# Mutating a minibinder against a C-type lectin domain-containing protein

The target is a C-type lectin domain-containing protein from Tetraodontidae.

Target sequence, possibly one domain of the protein: ASLQQEKDQLQASYDSLKFSCPFEGWVYFGGNFYQVSSTKKSWGESRRDCQQKGADLLIINSREEQVFANQFKKYMWIGLTDVATDGVWKWVDGTKVSTSFPSYWSSGEPNGKKSENCADIKNHGTELSWNDESCSISLFWICEKLVQSCKKQ

Starting minibinder: MKKEKYLKMLEEFKKNPPTMEQYEEAQKLLLEMMFENMERREAGEEVDDEEISELLQKHFKYFNYLAKNPGLFEKFRKRR

Computed backbone of the complex, before any changes:
């Protein structure tokens, strides 16, 4: 296959993905699609909502993504929890936050309380905006859609 | 200056719909503006992010417009 054929296939795949997946309420940024909720739910309910749309709660992989998420100016659940092991924060894909360098915890967070096992963006006026919170409270949330999830539709 | 550059890019996109690469280049300018504001704030300046938030909303609305009109992208698939 020529380089031109490869370029054409990549463009067609992008067009098909764009056409089939992210129209209503999704935002394109840095190669991924994002949706901020218009309602509030618990962390678990928020995660299930994302999964029903072929997505999951936001995993922050870069400074760019962290700063982007802050611009929505809402208290939003992200895909970070220590429910499985108190004090060991893991993203919804199972990776530990200690391998996601740097972390963006607000000053004094996480505060180590056993009942605050889910993370949200709260202090969105600064880069260090994560807060630990009870998983049962209702907050807005942000979903991130993976490319392979879109292709099935 | 970055704001003006970004707005000029949006005006050009109205004439000739962007490739995904061109759209992402414009998005990179917004990111740079956000980083600059965060650095200024960390240095102790009072910084108002409303201007960047407005530009970001324009950028998202333009992407949604393109996504709802896929023929616009196809017009440029065959230009080489």

Every structure here, like every gain, loss or tie in binding, is a computed estimate rather than a measurement.

## Step 1: R41Q, L56R and F63W

Think of R41Q, L56R and F63W as a predicted downgrade. They remove a charge from binder helix 2, while helix 3 gains a charge and a larger ring. Neither the variant nor its parent, the starting design, can be placed reliably on the target, so contacts cannot explain the loss. The parent changes only when a variant beats it.

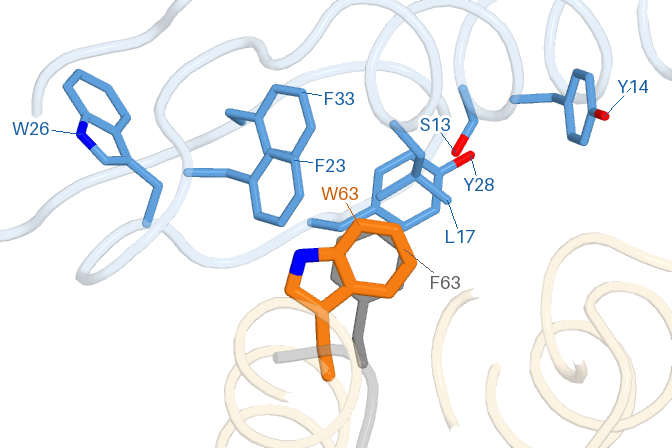
F63W near target Phe23, Trp26, Tyr28 and Phe33, with the old side chain gray, the new one orange and target residues blue. In every panel, a dashed line is a polar contact in that particular model; a bond that most other predictions lack is treated as absent in the text.

## Step 2: Q27H, R41M and A67Q

Once it carries Q27H, R41M and A67Q, the binder is predicted to hold the target more loosely. Its helix 2 gains an imidazole ring and a nonpolar chain, and a small alanine in helix 3 becomes longer and polar. Docking remains uncertain, and no single mutation can be blamed.

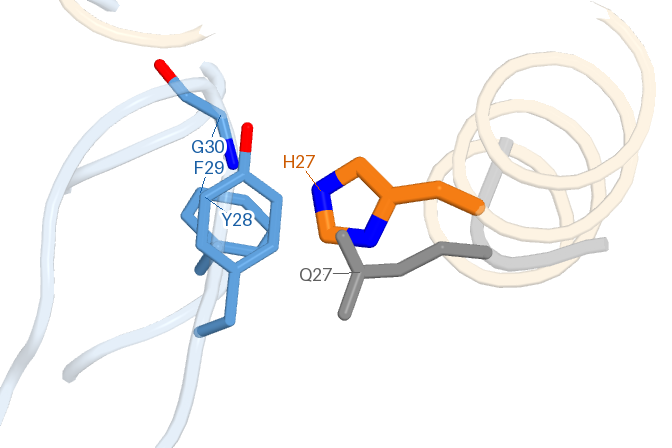
Q27H beside target Tyr28, Phe29 and Gly30.

## Step 3: L56P

Given L56P, the binder is expected to bind worse. Proline lacks the backbone hydrogen that a helix uses for hydrogen bonding, so it may distort binder helix 3. That is an inference from chemistry, since neither design has a dependable pose.

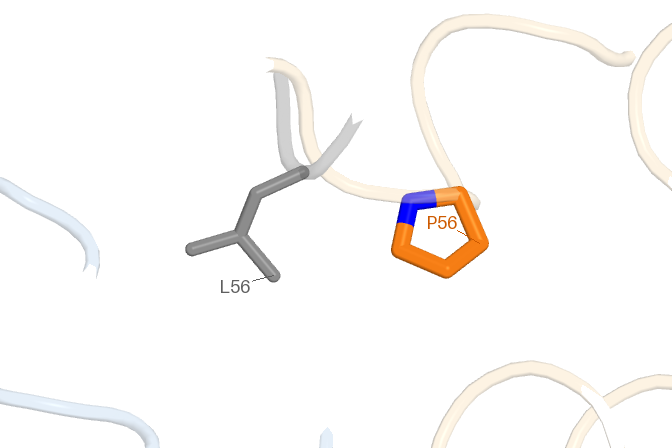
L56P, with the old binder laid onto the new pose and no target residue near enough to draw.

## Step 4: M34R, P70L and F73L

The predicted binding verdict on M34R, P70L and F73L: worsened. A nonpolar side chain in binder helix 2 becomes charged, and helix 4 trades a proline and an aromatic ring for leucines. With the placement still unresolved, the cause stays open.

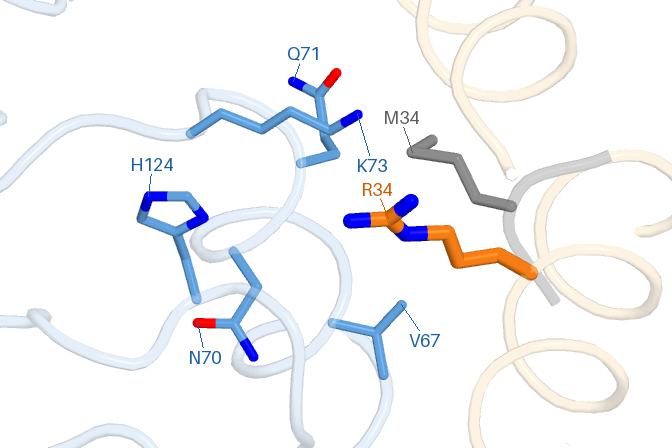
M34R near target Val67, Asn70, Gln71, Lys73 and His124.

## Step 5: E24A

For E24A, the computed result is a loss. Alanine generally suits a helix, but the mutation also takes a negative charge from binder helix 2. There are no trustworthy contacts to show whether that matters.

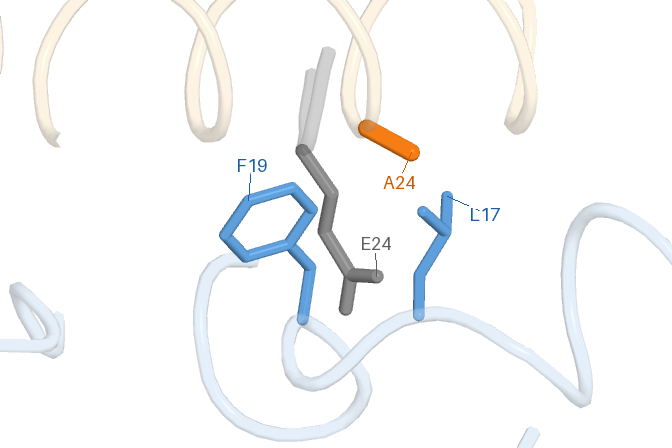
E24A near target Leu17 and Phe19, with the old binder laid onto the new pose.

## Step 6: Y23F

Against the target, the Y23F form is predicted to perform far better than the parent. The binder now takes a well-defined pose, with its Phe23, in helix 2, resting against target Tyr28. Only a hydroxyl has gone. Burying that group without a hydrogen-bond partner is costly, so its removal may let the ring settle against the target or within the binder's own fold. This variant becomes the parent.

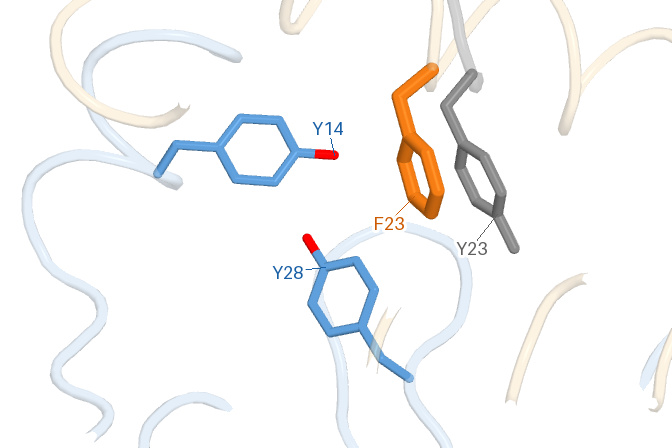
Y23F with target Tyr14 and Tyr28.

## Step 7: M20E, E24W and A67K

Think of M20E, E24W and A67K as a large downgrade to predicted binding. In the parent, binder Met20 has no lasting target contact, Glu24 grazes target Tyr28, and Ala67 sits against target Phe23. The variant loses its defined pose. A long, charged lysine may fit poorly where alanine meets that ring, though the bulky tryptophan or the new glutamate could also be responsible.

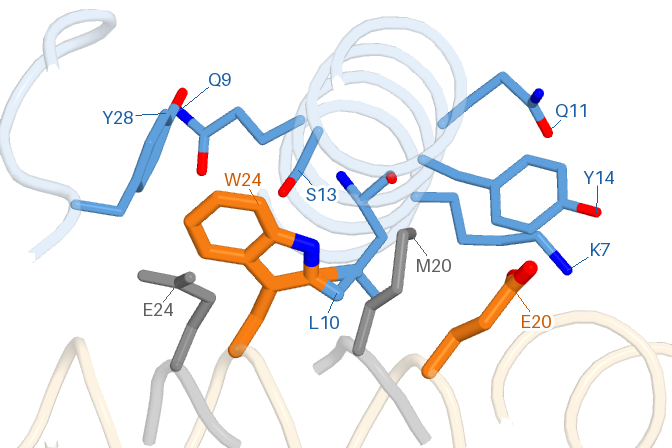
E24W and M20E, with target residues including Lys7, Leu10, Tyr14 and Tyr28.

## Step 8: M20I, L31M and E39Q

With M20I, L31M and E39Q in helix 2, the binder is modelled as binding far more loosely. Its Ile20 brushes target Tyr28, and Gln39, like the glutamate before it, only skims target Arg63. Binder Met31 keeps leucine's contacts with target Phe29 and Glu64 and adds Val67.

In helix 3, however, binder Leu56 and His59 both let go of target Phe29. Weaker packing around that ring may outweigh the local gain.

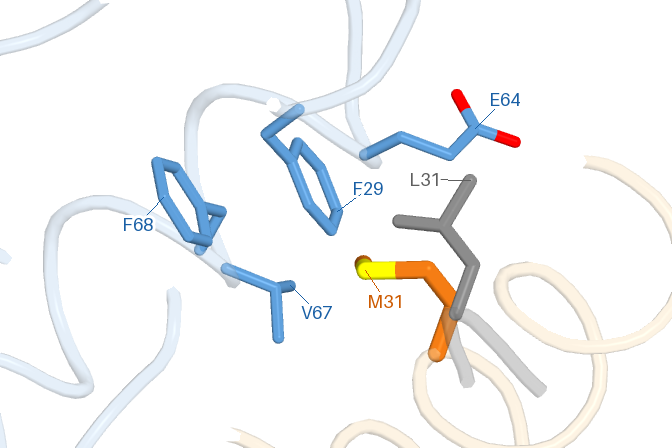
L31M among target Phe29, Glu64, Val67 and Phe68.

## Step 9: R79K

If the binder is given R79K, it is expected to bind about the same. This loop position stays positive, and neither side chain holds a persistent target contact, which fits a neutral result. The parent keeps Arg79.

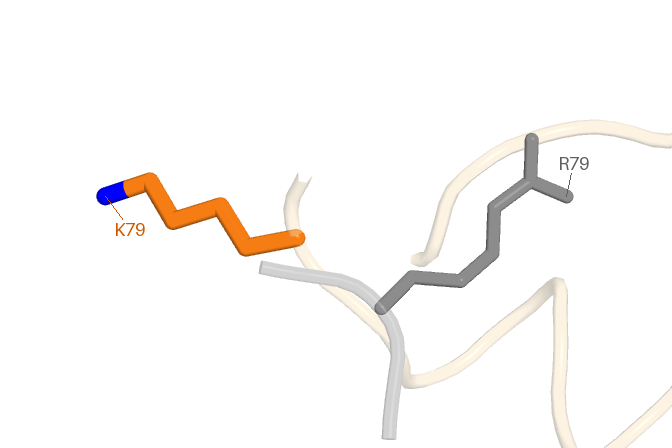
R79K, with no target residue close enough to show.

## Step 10: A67G

The computed binding verdict on A67G: much worse. Binder Ala67 lies against target Phe23, and with glycine there the complex has no reliable arrangement. This lone mutation shows how much can depend on a methyl group. Glycine removes a small hydrophobic contact and may also loosen helix 3, and either effect could explain the drop.

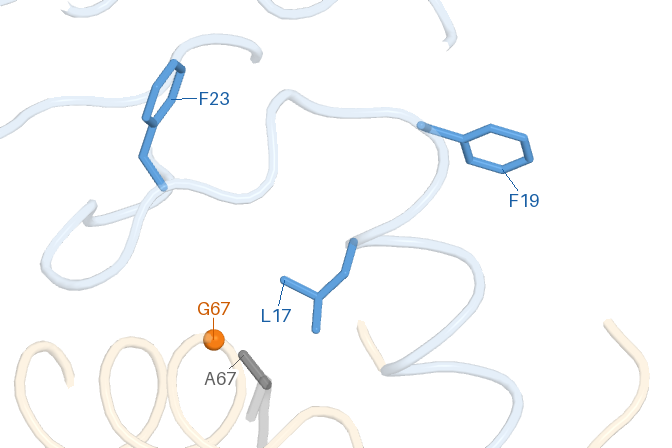
A67G near target Leu17, Phe19 and Phe23.

## Step 11: E24I, M34Y and M38E

E24I, M34Y and M38E come out as a predicted loss. In the parent, binder Met34 nestles among target Phe29, Val67, Phe68 and Gln71, while Met38 meets target Thr126 and Glu127.

The variant docks differently. Its Ile24 lies against target Tyr14, Leu17, Lys18 and Phe23. Its Tyr34 touches target Leu3 and Lys7 and hydrogen-bonds to Gln4, and its Glu38 finds no stable partner. Tyrosine may be too rigid for the old methionine site, and glutamate could be repelled by target Glu127.

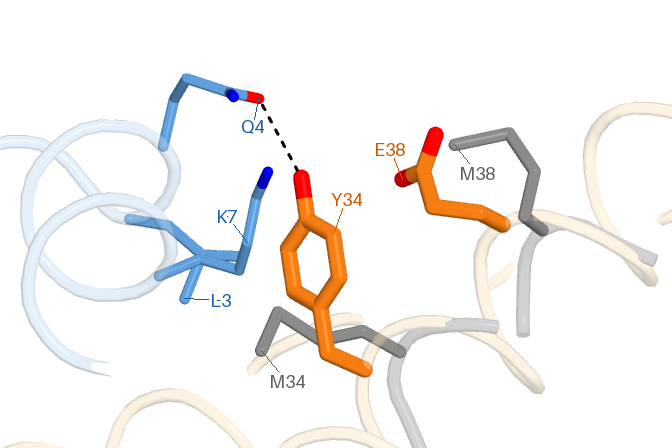
M34Y and M38E with target Leu3, Gln4 and Lys7, the old binder laid onto the new pose.

## Step 12: E21I

The E21I form performs worse than the parent in the prediction. Binder position 21, in helix 2, has no lasting target contact before or after, yet binder His59 loses its packing against target Phe29. The effect is presumably indirect, perhaps because beta-branched isoleucine suits this helix less well.

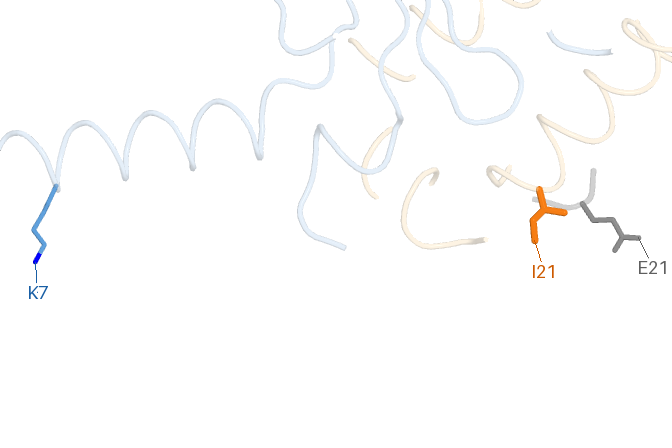
E21I with target Lys7.

## Step 13: M20E, F35L and F73Y

Think of M20E, F35L and F73Y as neutral for predicted binding. The pose shifts, and binder Glu20 gains a hydrogen bond to target Tyr28. Binder Leu35 keeps target Arg63 and Val67 but drops Glu64. The ring at binder position 73 moves from target Phe19 to Cys21, and binder Ala67 picks up target Pro22. Gains and losses may cancel, and the parent stands.

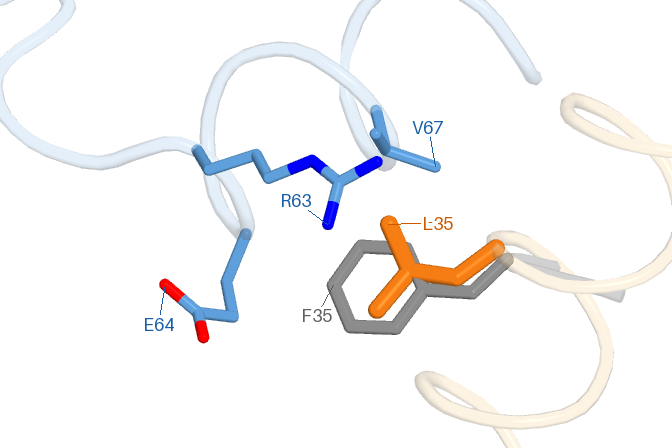
F35L beside target Arg63, Glu64 and Val67.

## Step 14: F35H, E42Y and K78R

Once F35H, E42Y and K78R are made, predicted binding is far looser. Binder His35 touches target Arg63 and Val67 but not Glu64. Binder Tyr42 removes a negative charge near target Glu127 without forming a steady contact, and loop position 78 remains unengaged.

As the pose shifts, binder Glu24 gains a hydrogen bond to target Tyr28 while binder His59 leaves target Phe29. Leucine has the same partners as His35 in step 13, so histidine's polarity, or the accompanying mutations, may matter more than the missing Glu64 contact.

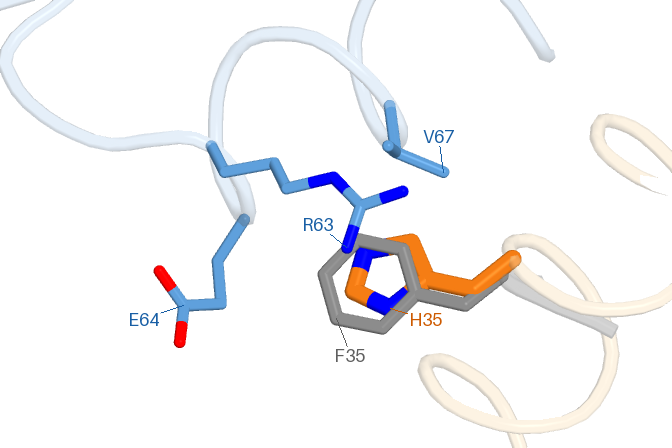
F35H beside target Arg63, Glu64 and Val67.

## Step 15: S53K, N64R and R80E

Given S53K, N64R and R80E, the binder is expected to bind far worse. In the parent, Ser53 hydrogen-bonds to target Gln71, Asn64 lightly touches target Phe23 and Trp26, and the terminal Arg80 has no regular partner. The variant cannot be placed with confidence. Long, positive side chains may be poor substitutes for the two compact polar residues of helix 3, though neither is tested alone.

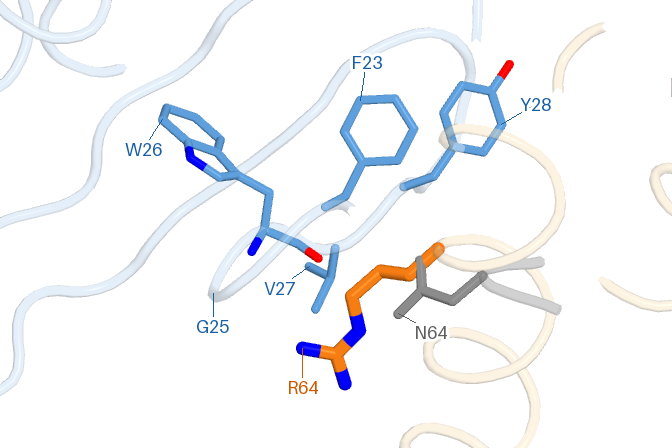
N64R near target Phe23, Trp26 and Tyr28, with the variant laid onto the earlier design's pose.

## Step 16: E21D, L31M and E39D

The predicted binding verdict on E21D, L31M and E39D: improved. Binder Asp21 still has no steady target contact, and Met31 again adds target Val67. Where binder Glu39 only skims target Arg63, the shorter Asp39 forms a salt bridge, although it also lies near the like charge of target Glu127. Binder Glu42 is no longer close to that charge, and binder Arg41 loses a hydrogen bond to the backbone of target Gly125.

L31M also appears in step 8, where position 39 loses its charge. The salt bridge is therefore a plausible contributor, but it is not isolated. All three mutations pass into the new parent.

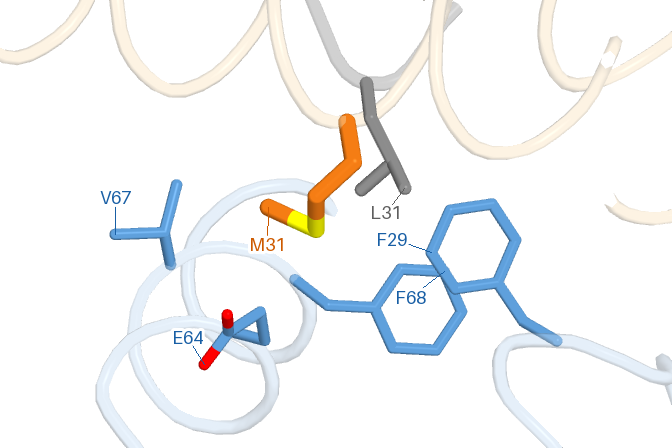
L31M with target Phe29, Glu64, Val67 and Phe68.

## Step 17: F63S, F73L and R77F

For F63S, F73L and R77F, the computed result is a large loss. Binder Phe63 sits in an aromatic cluster of target Phe23, Tyr28 and Phe33. Serine instead touches target Val27 and hydrogen-bonds to the Tyr28 backbone. In helix 4, positions 73 and 77 previously just graze the target, whereas Leu73 and Phe77 both meet target Phe33, and Phe77 also reaches target Val147.

The shifted pose adds some packing, including binder Phe60 against target Phe72. But binder Met34 loses target Phe29 and Phe68, and binder Gln27 loses its hydrogen bond to the backbone of target Gly30. The new contacts apparently cannot replace the original fit.

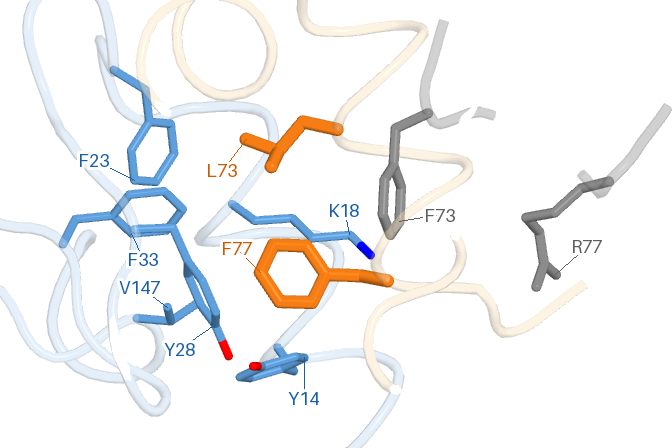
R77F and F73L near target Phe23, Tyr28, Phe33 and Val147, with the old binder laid onto the new pose.

## Step 18: F35L, L66M and F73R

Against the target, the form with F35L, L66M and F73R is predicted to outperform the parent. Binder Leu35 retains target Arg63, Glu64 and Val67, while Met66, like the leucine it replaces, has no consistent target contact. Binder Arg73 lies against target Phe19, where Phe73 only brushes target Asp15. Arginine's long chain and flat, positive tip can both suit an aromatic ring.

Elsewhere, binder Glu24 gains a salt bridge with target Lys18, and binder Leu30 and Met38 gain packing against target Phe29 and Val67, respectively. The benefit may come from this wider settling, and all three mutations are kept.

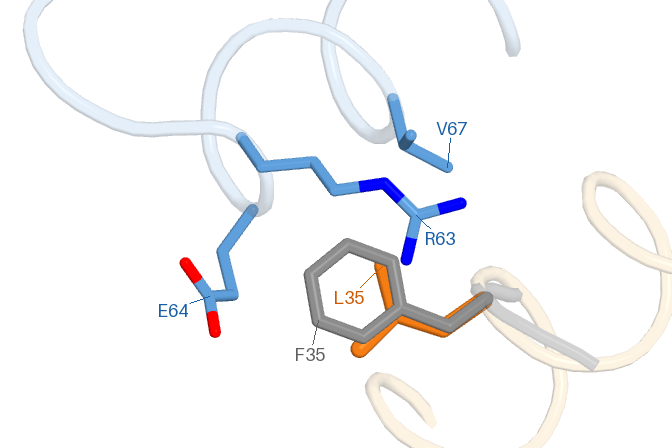
F35L with target Arg63, Glu64 and Val67.

## What the target wants from a binder

The best design is the step 18 variant, carrying E21D, Y23F, L31M, F35L, E39D, L66M and F73R. It is predicted to bind far better than the start, with a confidently modelled interface.

Final sequence: MKKEKYLKMLEEFKKNPPTMDQFEEAQKLLMEMMLENMDRREAGEEVDDEEISELLQKHFKYFNYMAKNPGLREKFRKRR

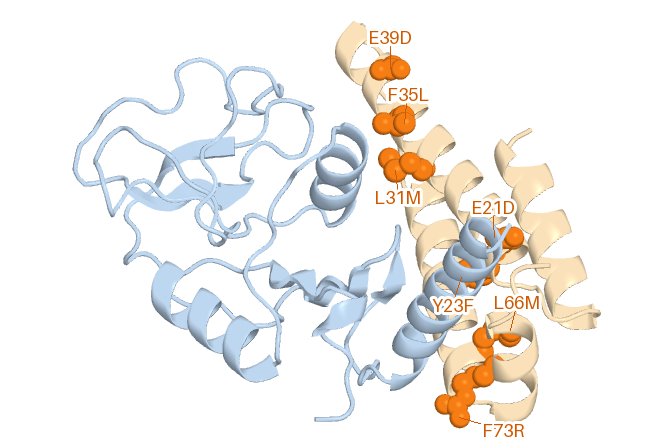
The whole final complex, with the target pale blue, the binder pale orange and side chains that differ from the start as orange spheres.

The predictions favor hydrophobic cover over target Phe29, Val67 and Phe68. Binder Leu30, Met31, Met34, Leu35 and Met38 supply it from helix 2, joined by Leu56, His59 and Phe60 from helix 3. They also favor an aromatic ring at binder position 63 against target Tyr28 and Phe33, and alanine at 67 against target Phe19 and Phe23. Binder Arg73, Phe76 and Arg77 gather around target Phe19. Phenylalanine at binder position 23 gives the one isolated large gain, though it is not among the final contacts and may act by shaping the binder.

Around this packing, the favored design pairs opposite charges: binder Glu24 with target Lys18, Asp39 with target Arg63, Asp49 with target Lys73, and Arg79 with target Asp15. Binder Gln27 and Ser53 add hydrogen bonds to the target's Gly30 backbone and Gln71.

The predictions argue directly against glycine at binder position 67 and isoleucine at 21 and, without a reliable pose, against proline at 56 and alanine at 24. Combined mutations suggest, less firmly, avoiding long positive side chains at 53, 64 and 67, serine at 63, and polar replacements for Met34 and Met38. Above all, they favor keeping target Phe29 covered, since the variants that give up packing there fare worse even when they gain contacts elsewhere.